# A nanobody against UPF0235 protein YM304_42320

The starting design is a nanobody that sits against the C-terminal stretch of UPF0235 protein YM304_42320, from Ilumatobacter. All structures here are predictions, and each verdict on binding is computed from the modelled interface rather than measured.

Target sequence: MAASDWWSATETGITMSIRATPGAKQSAVMEVGPDHVRIRLAARAVEGQANAALVAFVAKLCGVRKSAVTIRRGETSRIKLVAVDGIDAPPPTLT

Starting nanobody: QVQLQESGGGLVQAGGSLRLSCAASGTTVSTSQSGWYRQAPGKEREFVATITRRGRTNYADSVKGRFTISRDNAKNTVYLQMNSLKPEDTAVYYCAVNDLGRSRKAYWGQGTQVTVSS

Co-folded model of the target and the binder:
């Protein structure tokens, strides 16, 4: 039994479960785990700054505009449910 | 056995055009998300363009207005039309296909070299 638990299709795109860690020198994907993708962010651990950096990084990673990326759940938690509209699947570099 | 075979690369002068093809077998492009990625020497592989199952396209900012991704479902082939080429477009171009019902991982082609001279 092998299934991806970290992303799902939606009517308009996908959602991804992301664990985001601020305070890095450069934003990067650290690990693709079974339950979430771990991303470090070049942003301070200040409310709003980390979320904005995550949106920008995910938009670039997926090739979409920032407006297509929304944090749906977990804006104040370590594991966030991030929606990306306009794609069917995550970037192939994560799969 | 999924196979993706890229073709259409080559040497072209700046301002010129090339059309890349990605012929797929063992997977169906009309029900997959397909895309083009590129890698210049010493750099990370970067996103160029995608086309979704329903035909929605997305482009990297650096290629918008110059490149067009498309597909021919009858030929099971994905294309990248590249116009107004610049030396900065020089890279190995890779096709990737995500067969959403078959595998968690995308399938990759072996790449085709595009070289743009000034």
């Amino acid at each position: 039994m092998a299934a991806s638990d970290w992303w799902s299709a939606t009517e308009t795109g996908i959602t991804m479960s992301i664990r985001a860690t601020p305070g890095a020198k450069q934003s990067a994907v650290m690990e693709v785990g079974p339950d979430h993708v771990r991303i470090r962010l070049a942003a301070r651990a200040v409310e709003g700054q980390a979320n904005a950096a995550l949106v920008a990084f995910v938009a670039k990673l997926c090739g979409v505009r920032k407006s297509a990326v929304t944090i749906r759940r977990g804006e104040t938690s370590r594991i966030k449910l991030v929606a990306v509209d306009g794609i069917d699947a995550p970037p192939p570099t994560l799969t | 056995q999924v196979q993706l075979q890229e073709s259409g690369g080559g040497l072209v002068q700046a301002g010129g055009s090339l059309r890349l093809s990605c012929a797929a077998s063992g997977t169906t492009v009309s029900t997959s998300q397909s895309g083009w990625y590129r890698q210049a020497p010493g750099k990370e592989r970067e996103f160029v363009a995608t086309i979704t199952r329903r035909g929605r396209t997305n482009y990297a900012d650096s290629v918008k207005g110059r490149f067009t991704i498309s597909r021919d479902n009858a030929k099971n082939t994905v294309y990248l039309q590249m116009n107004s080429l610049k030396p900065e477009d020089t890279a190995v171009y890779y096709c990737a296909v995500n067969d959403l019902g078959r595998s968690r991982k995308a399938y990759w082609g072996q790449g085709t070299q595009v070289t743009v001279s000034s």

Residues are numbered sequentially along each chain, without an antibody numbering scheme. The nanobody's Q33, in CDR1, hydrogen-bonds to the backbone of target D88 and A89. CDR2 follows the target's G86 to D88, with its R53 forming a salt bridge to D88. CDR3 reaches from target D88 to T95, while framework residues Y37 and W108 help enclose the target's P92.

Each candidate is made from the incumbent, the best design so far, and compared with it.

## Candidate 1: R104G

The nanobody's R104, in CDR3, only grazes target S4 and T95. With glycine in its place, the candidate outperforms the start in silico and becomes the incumbent.

The G104 backbone now hydrogen-bonds to target T95. Nearby, the nanobody's N98 gains hydrogen bonds to T95 and the P90 backbone, and its A106 settles against T95. Removing a bulky, underused side chain probably lets CDR3 lie closer to the target's tail.

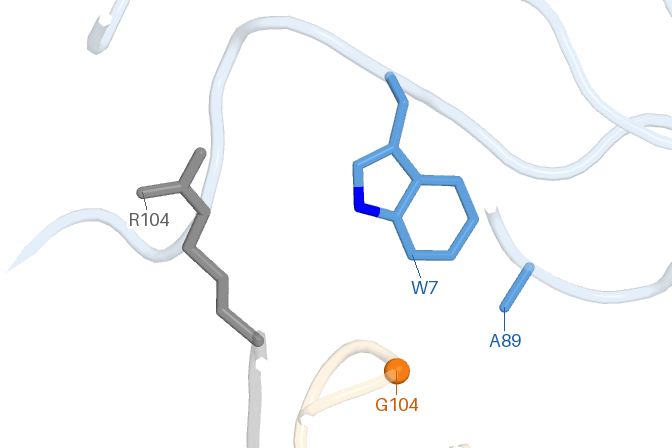
R104G is shown in superposed designs near target W7 and A89, with the old side chain gray, the new residue orange and the target blue. In every panel, a dashed line is a polar contact in that particular model; the text goes by what most predictions agree on, which may be fewer bonds.

## Candidate 2: N58S

In CDR2, N58 hydrogen-bonds to the backbone of target G86. Shortening it to serine is expected to reduce affinity, so asparagine stays.

S58 merely brushes target G63. Serine can form hydrogen bonds, but it seems too short to make this one.

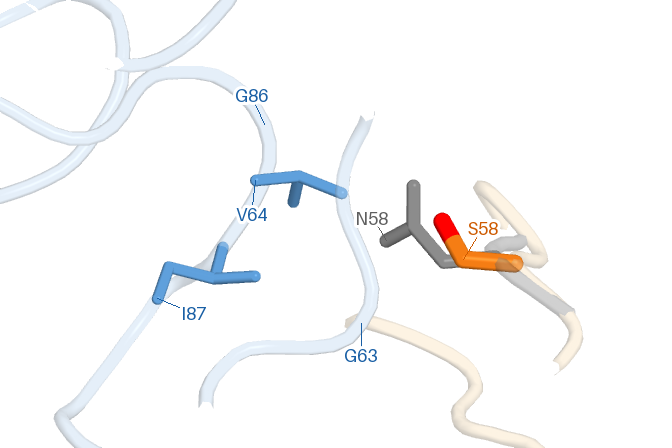
N58S is shown with target G63, V64, G86 and I87.

## Candidate 3: Q33N and N58H

Both replacements affect nanobody residues that hydrogen-bond to the target's main chain, Q33 at D88 and A89, and N58 at G86. By the model, the candidate is far less likely to bind, and it is dropped.

The nanobody docks differently, with N33 bonded to the backbone of target L94 and H58 against target V29, M30 and E31. The original anchoring is lost, though this pair alone cannot show which replacement is responsible.

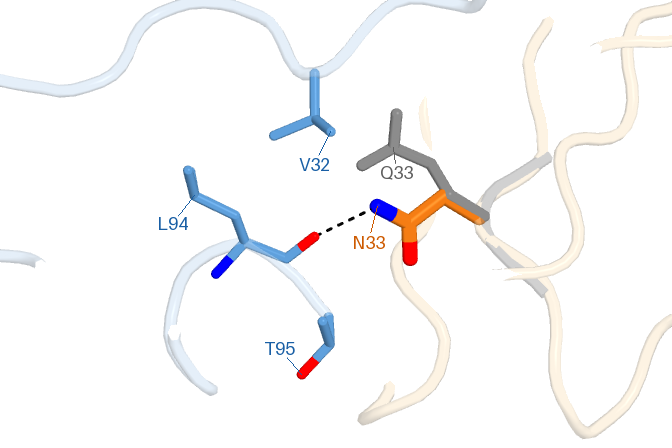
Q33N is shown in superposed designs near target V32, L94 and T95.

## Candidate 4: N58F and N98V

Here two nanobody amides become hydrophobic. N58 bonds to target G86, while N98, in CDR3, touches target A89 and P92 and hydrogen-bonds to T95 and the P90 backbone. The pair underperforms the incumbent by a wide margin in silico.

F58 lies against target V64, G86 and I87, and V98 still meets A89 and P92, but neither side chain can hydrogen-bond. The nanobody's G104 also loses its bond to T95. Nonpolar contact apparently fails to repay the lost polar interactions, although the cost cannot be divided between the two sites.

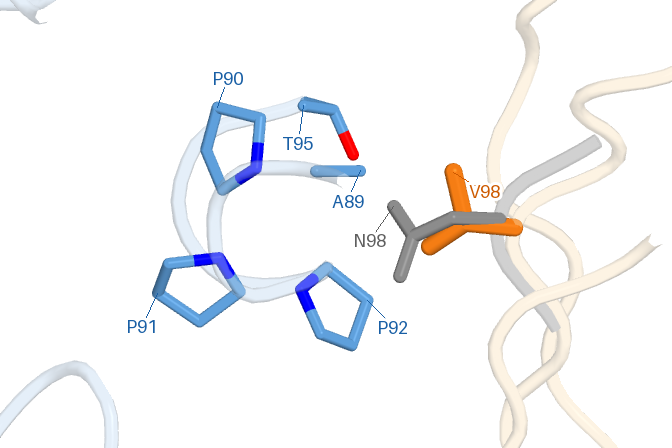
N98V is shown with target A89, P90, P91, P92 and T95.

## Candidate 5: Q33W

Tryptophan takes the place of the nanobody's Q33, which rests against target D88 and bonds to the backbone there and at A89. A large reduction in affinity is expected, and the incumbent stands.

The model finds no reliable placement for this nanobody. A rigid indole probably cannot fit the space or reproduce the amide's hydrogen bonds.

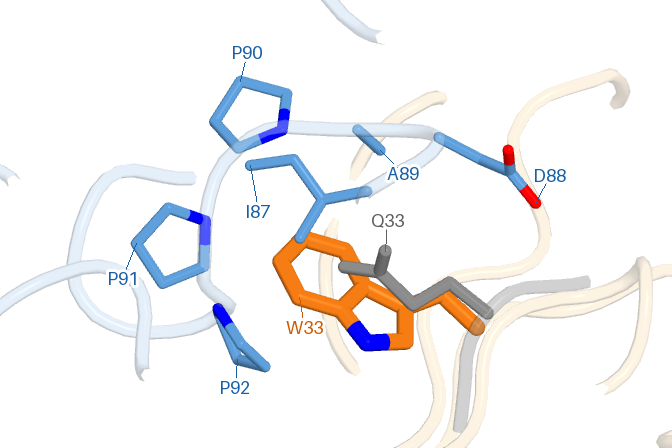
Q33W is shown with the target segment from I87 to P92.

## Candidate 6: Y59T

The nanobody's Y59, in CDR2, makes only glancing contact with target G63. The threonine version is about as likely to bind, by the model, and is not adopted.

T59 has no consistent contact with the target, which suggests that the ring contributes little directly to the interface.

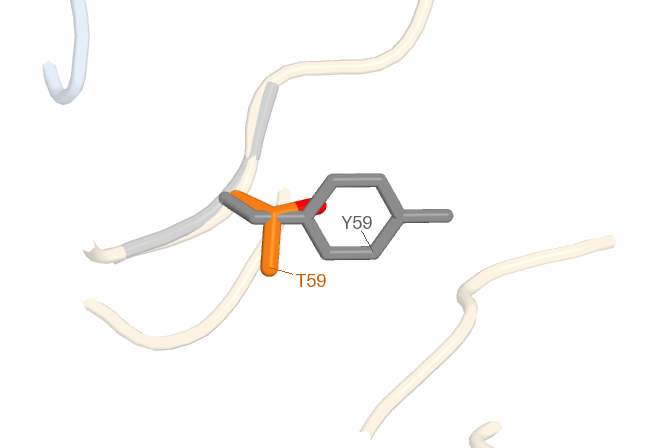
Y59T is shown, with no target residue close enough to be drawn.

## Candidate 7: R56N

R56, also in CDR2, leans against target G86. Replacing it with asparagine leaves the expected affinity essentially unchanged, and arginine is retained.

N56 hydrogen-bonds to the G86 backbone. The new bond may simply offset the lost arginine contact, since a hydrogen bond that replaces one to water often gains little.

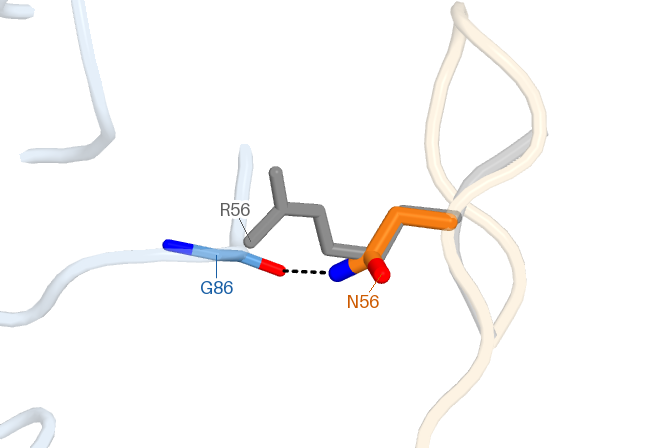
R56N is shown with target G86.

## Candidate 8: T52I and N58H

These replacements both fall in CDR2, where T52 touches target I87 and D88, and N58 bonds to the G86 backbone. Together they are expected to enhance affinity, and both pass into the new incumbent.

I52 rests against target D88. H58 preserves the bond to G86 and adds packing against target V64 and G86. Histidine plausibly suits this spot because it offers a flat ring and a hydrogen-bonding group together, but the gain belongs to the pair, as neither replacement is tested alone.

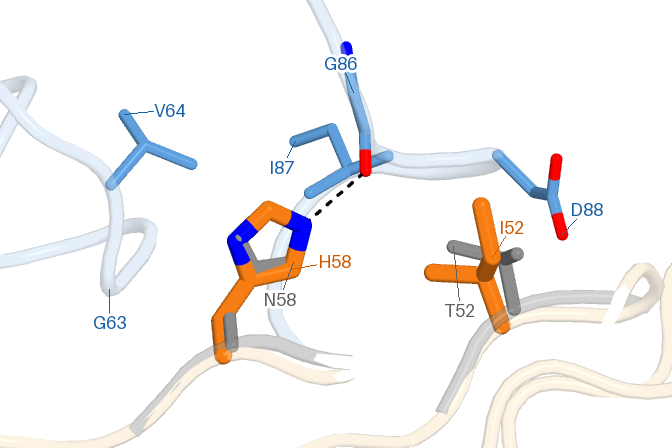
N58H and T52I are shown with target G63, V64, G86, I87 and D88.

## Candidate 9: S103L

At the edge of the interface, CDR3 residue S103 lightly touches target W7. A leucine here performs on a par with the incumbent in silico, so serine remains.

L103 reaches target S4, but this peripheral contact is probably too exposed to add much.

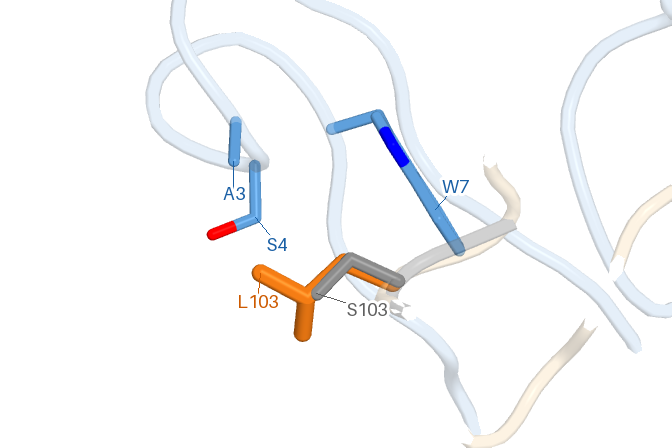
S103L is shown with target A3, S4 and W7.

## Candidate 10: I52Q and N98D

The nanobody's I52, against target D88, becomes glutamine. Its N98, which touches target A89 and P92 and bonds to P90 and T95, becomes aspartate. The model makes this candidate much less likely to bind, and neither replacement is kept.

No dependable docking emerges. Aspartate lacks the amide NH₂ needed to donate to a backbone carbonyl and brings negative charge near the target's C-terminus. That could explain the result, but I52Q may also contribute.

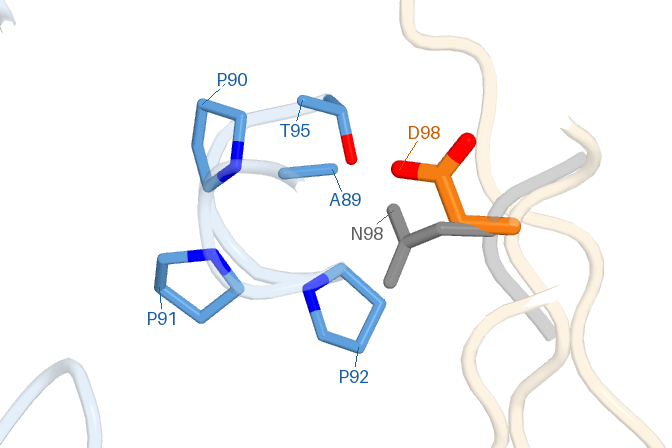
N98D is shown laid onto the incumbent's pose, near target A89, P90, P91, P92 and T95.

## Candidate 11: G104N

This replacement puts a side chain on the nanobody's G104, whose backbone bonds to target T95. The candidate underperforms in silico, leaving glycine in place.

N104 contacts target W7 instead, and the nanobody's N98 loses its hold on A89, P90 and P92. Since both arginine and asparagine fare worse than glycine, the loop probably needs glycine's small size or backbone freedom.

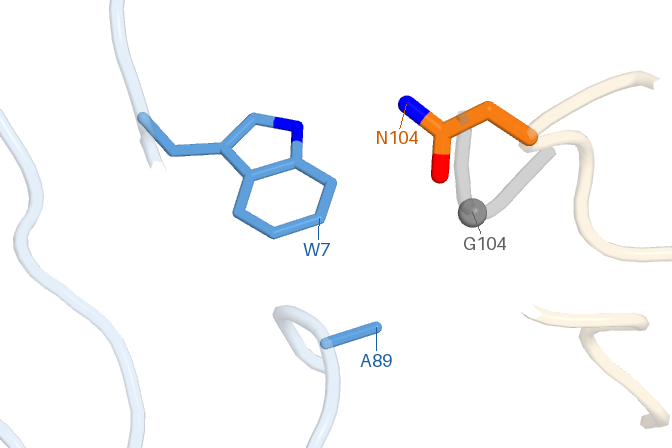
G104N is shown with target W7 and A89.

## Candidate 12: Y59L and S103E

Both nanobody residues are peripheral, Y59 skimming target G63 and S103 skimming target W7. The combination is expected to reduce affinity and is set aside.

L59 still grazes G63, and E103 finds no stable partner. Elsewhere, the nanobody's I52 loses target D88, and its N98 loses A89 and the P90 bond. The local contacts do not explain these wider losses or show which replacement causes them.

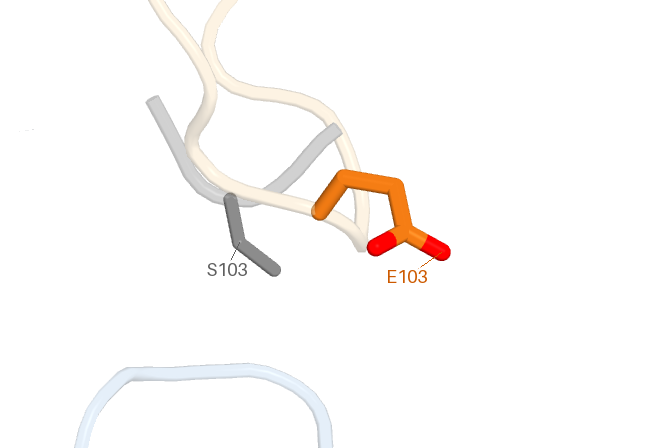
S103E is shown in superposed designs, with no target residue close enough to be drawn.

## Candidate 13: Q33N

The nanobody's Q33, which touches target A89 and bonds to the D88 and A89 backbone, is now shortened on its own. In silico, the candidate underperforms severely, and glutamine stays.

As in candidate 3, the binding pose changes and N33 bonds to the backbone of target L94. H58 is already in the incumbent, so Q33N alone is enough to cause such a shift. An amide one methylene shorter presumably cannot reach the original partners.

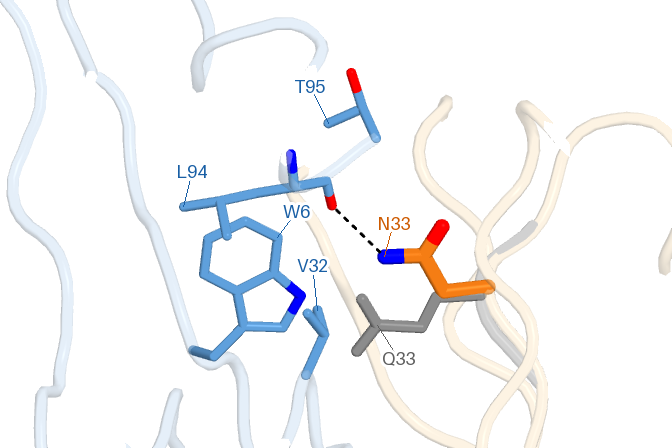
Q33N is shown in superposed designs near target W6, V32, L94 and T95.

## Candidate 14: N98Q

Another amide changes length, this time the nanobody's N98, which lies against target A89 and P92 and bonds to P90 and T95. With glutamine, the design is more likely to bind, by the model, and takes over as incumbent.

Q98 keeps the hydrogen bonds and the P92 contact but gives up A89. The nanobody's Q33 regains packing against target D88, while its A106 loses packing against T95. The extra methylene may allow the same bonds with better geometry, though the contacts alone do not establish this.

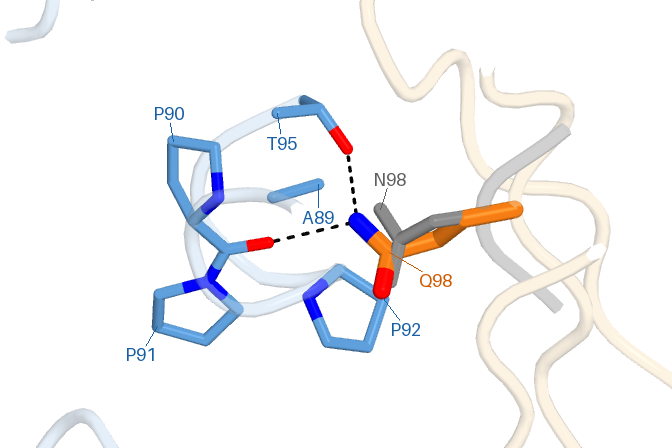
N98Q is shown with target A89, P90, P91, P92 and T95.

## Candidate 15: I52R and S103K

Positive charges replace the nanobody's I52, against target D88, and its S103, which in this incumbent makes a backbone hydrogen bond to target W7. Affinity is expected to fall sharply, so the incumbent is unchanged.

R52 forms a salt bridge with D88, bonds to the G86 backbone and lies along target G86 to D88. However, the nanobody's H58 loses its packing against V64 and G86, and K103 only skims target S4 and W7. Arginine may crowd its neighbour, or lysine may unsettle CDR3. Either way, the added salt bridge does not rescue the pair.

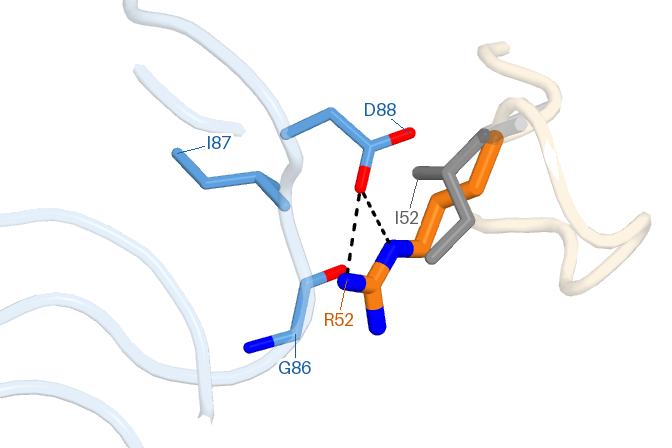
I52R is shown with target G86, I87 and D88.

## Candidate 16: Q33W

Tryptophan is tried in the current background, where the nanobody's Q33 both nestles against target D88 and A89 and bonds to their backbone. This candidate is far less likely to bind, by the model, and is discarded.

As in candidate 5, there is no trustworthy pose. The improvements elsewhere apparently cannot compensate for losing this glutamine.

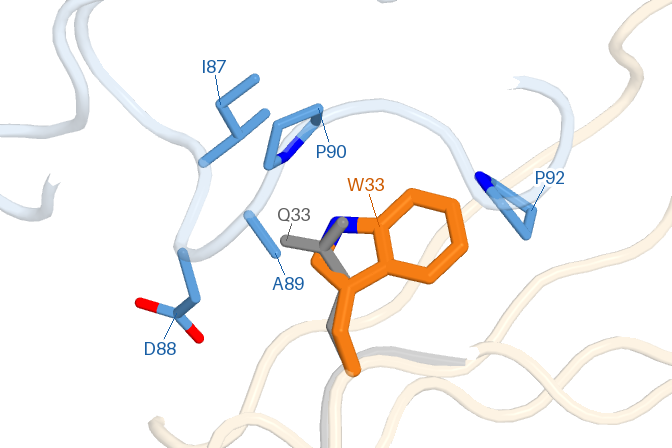
Q33W is shown laid onto the incumbent's pose, near target I87, D88, A89, P90 and P92.

## The final design

The best design overall is candidate 14, carrying T52I, N58H, N98Q and R104G. It far outperforms the start in silico, and its interface is predicted with confidence.

Final nanobody: QVQLQESGGGLVQAGGSLRLSCAASGTTVSTSQSGWYRQAPGKEREFVATIIRRGRTHYADSVKGRFTISRDNAKNTVYLQMNSLKPEDTAVYYCAVQDLGRSGKAYWGQGTQVTVSS

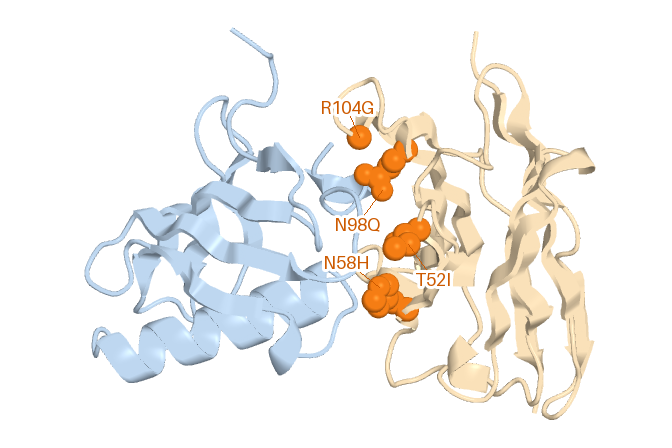
The final complex is shown with the target pale blue, the nanobody pale orange and the side chains that differ from the start as orange spheres.

## What this target wants from a binder

The predictions favor a binder that follows the target's G86 to T95, a mostly loop segment with exposed backbone groups, and meets it with hydrogen-bonding side chains of suitable length. On the nanobody, that means glutamine at 33 for the D88 and A89 backbone, and glutamine at 98 for P90 and T95. Glycine at 104 appears to let CDR3 close onto T95. Histidine at 58, bonded to G86 and resting against V64, is favored together with isoleucine at 52.

The nanobody's Y37, A96, A106 and W108 provide a nonpolar seat for target P92, though none is varied here. Binder positions 56, 59 and 103 tolerate the single replacements tried, with no predicted gain.

The predictions argue against asparagine or tryptophan at binder position 33, serine at 58, and arginine or asparagine at 104. Hydrophobic residues at 58 and 98 together are also disfavored, as are the pairs that introduce charge at 52, 98 or 103, although individual blame there is unresolved. Extra contacts are not enough by themselves, and the favored designs are those that keep their hydrogen bonds to the target's backbone.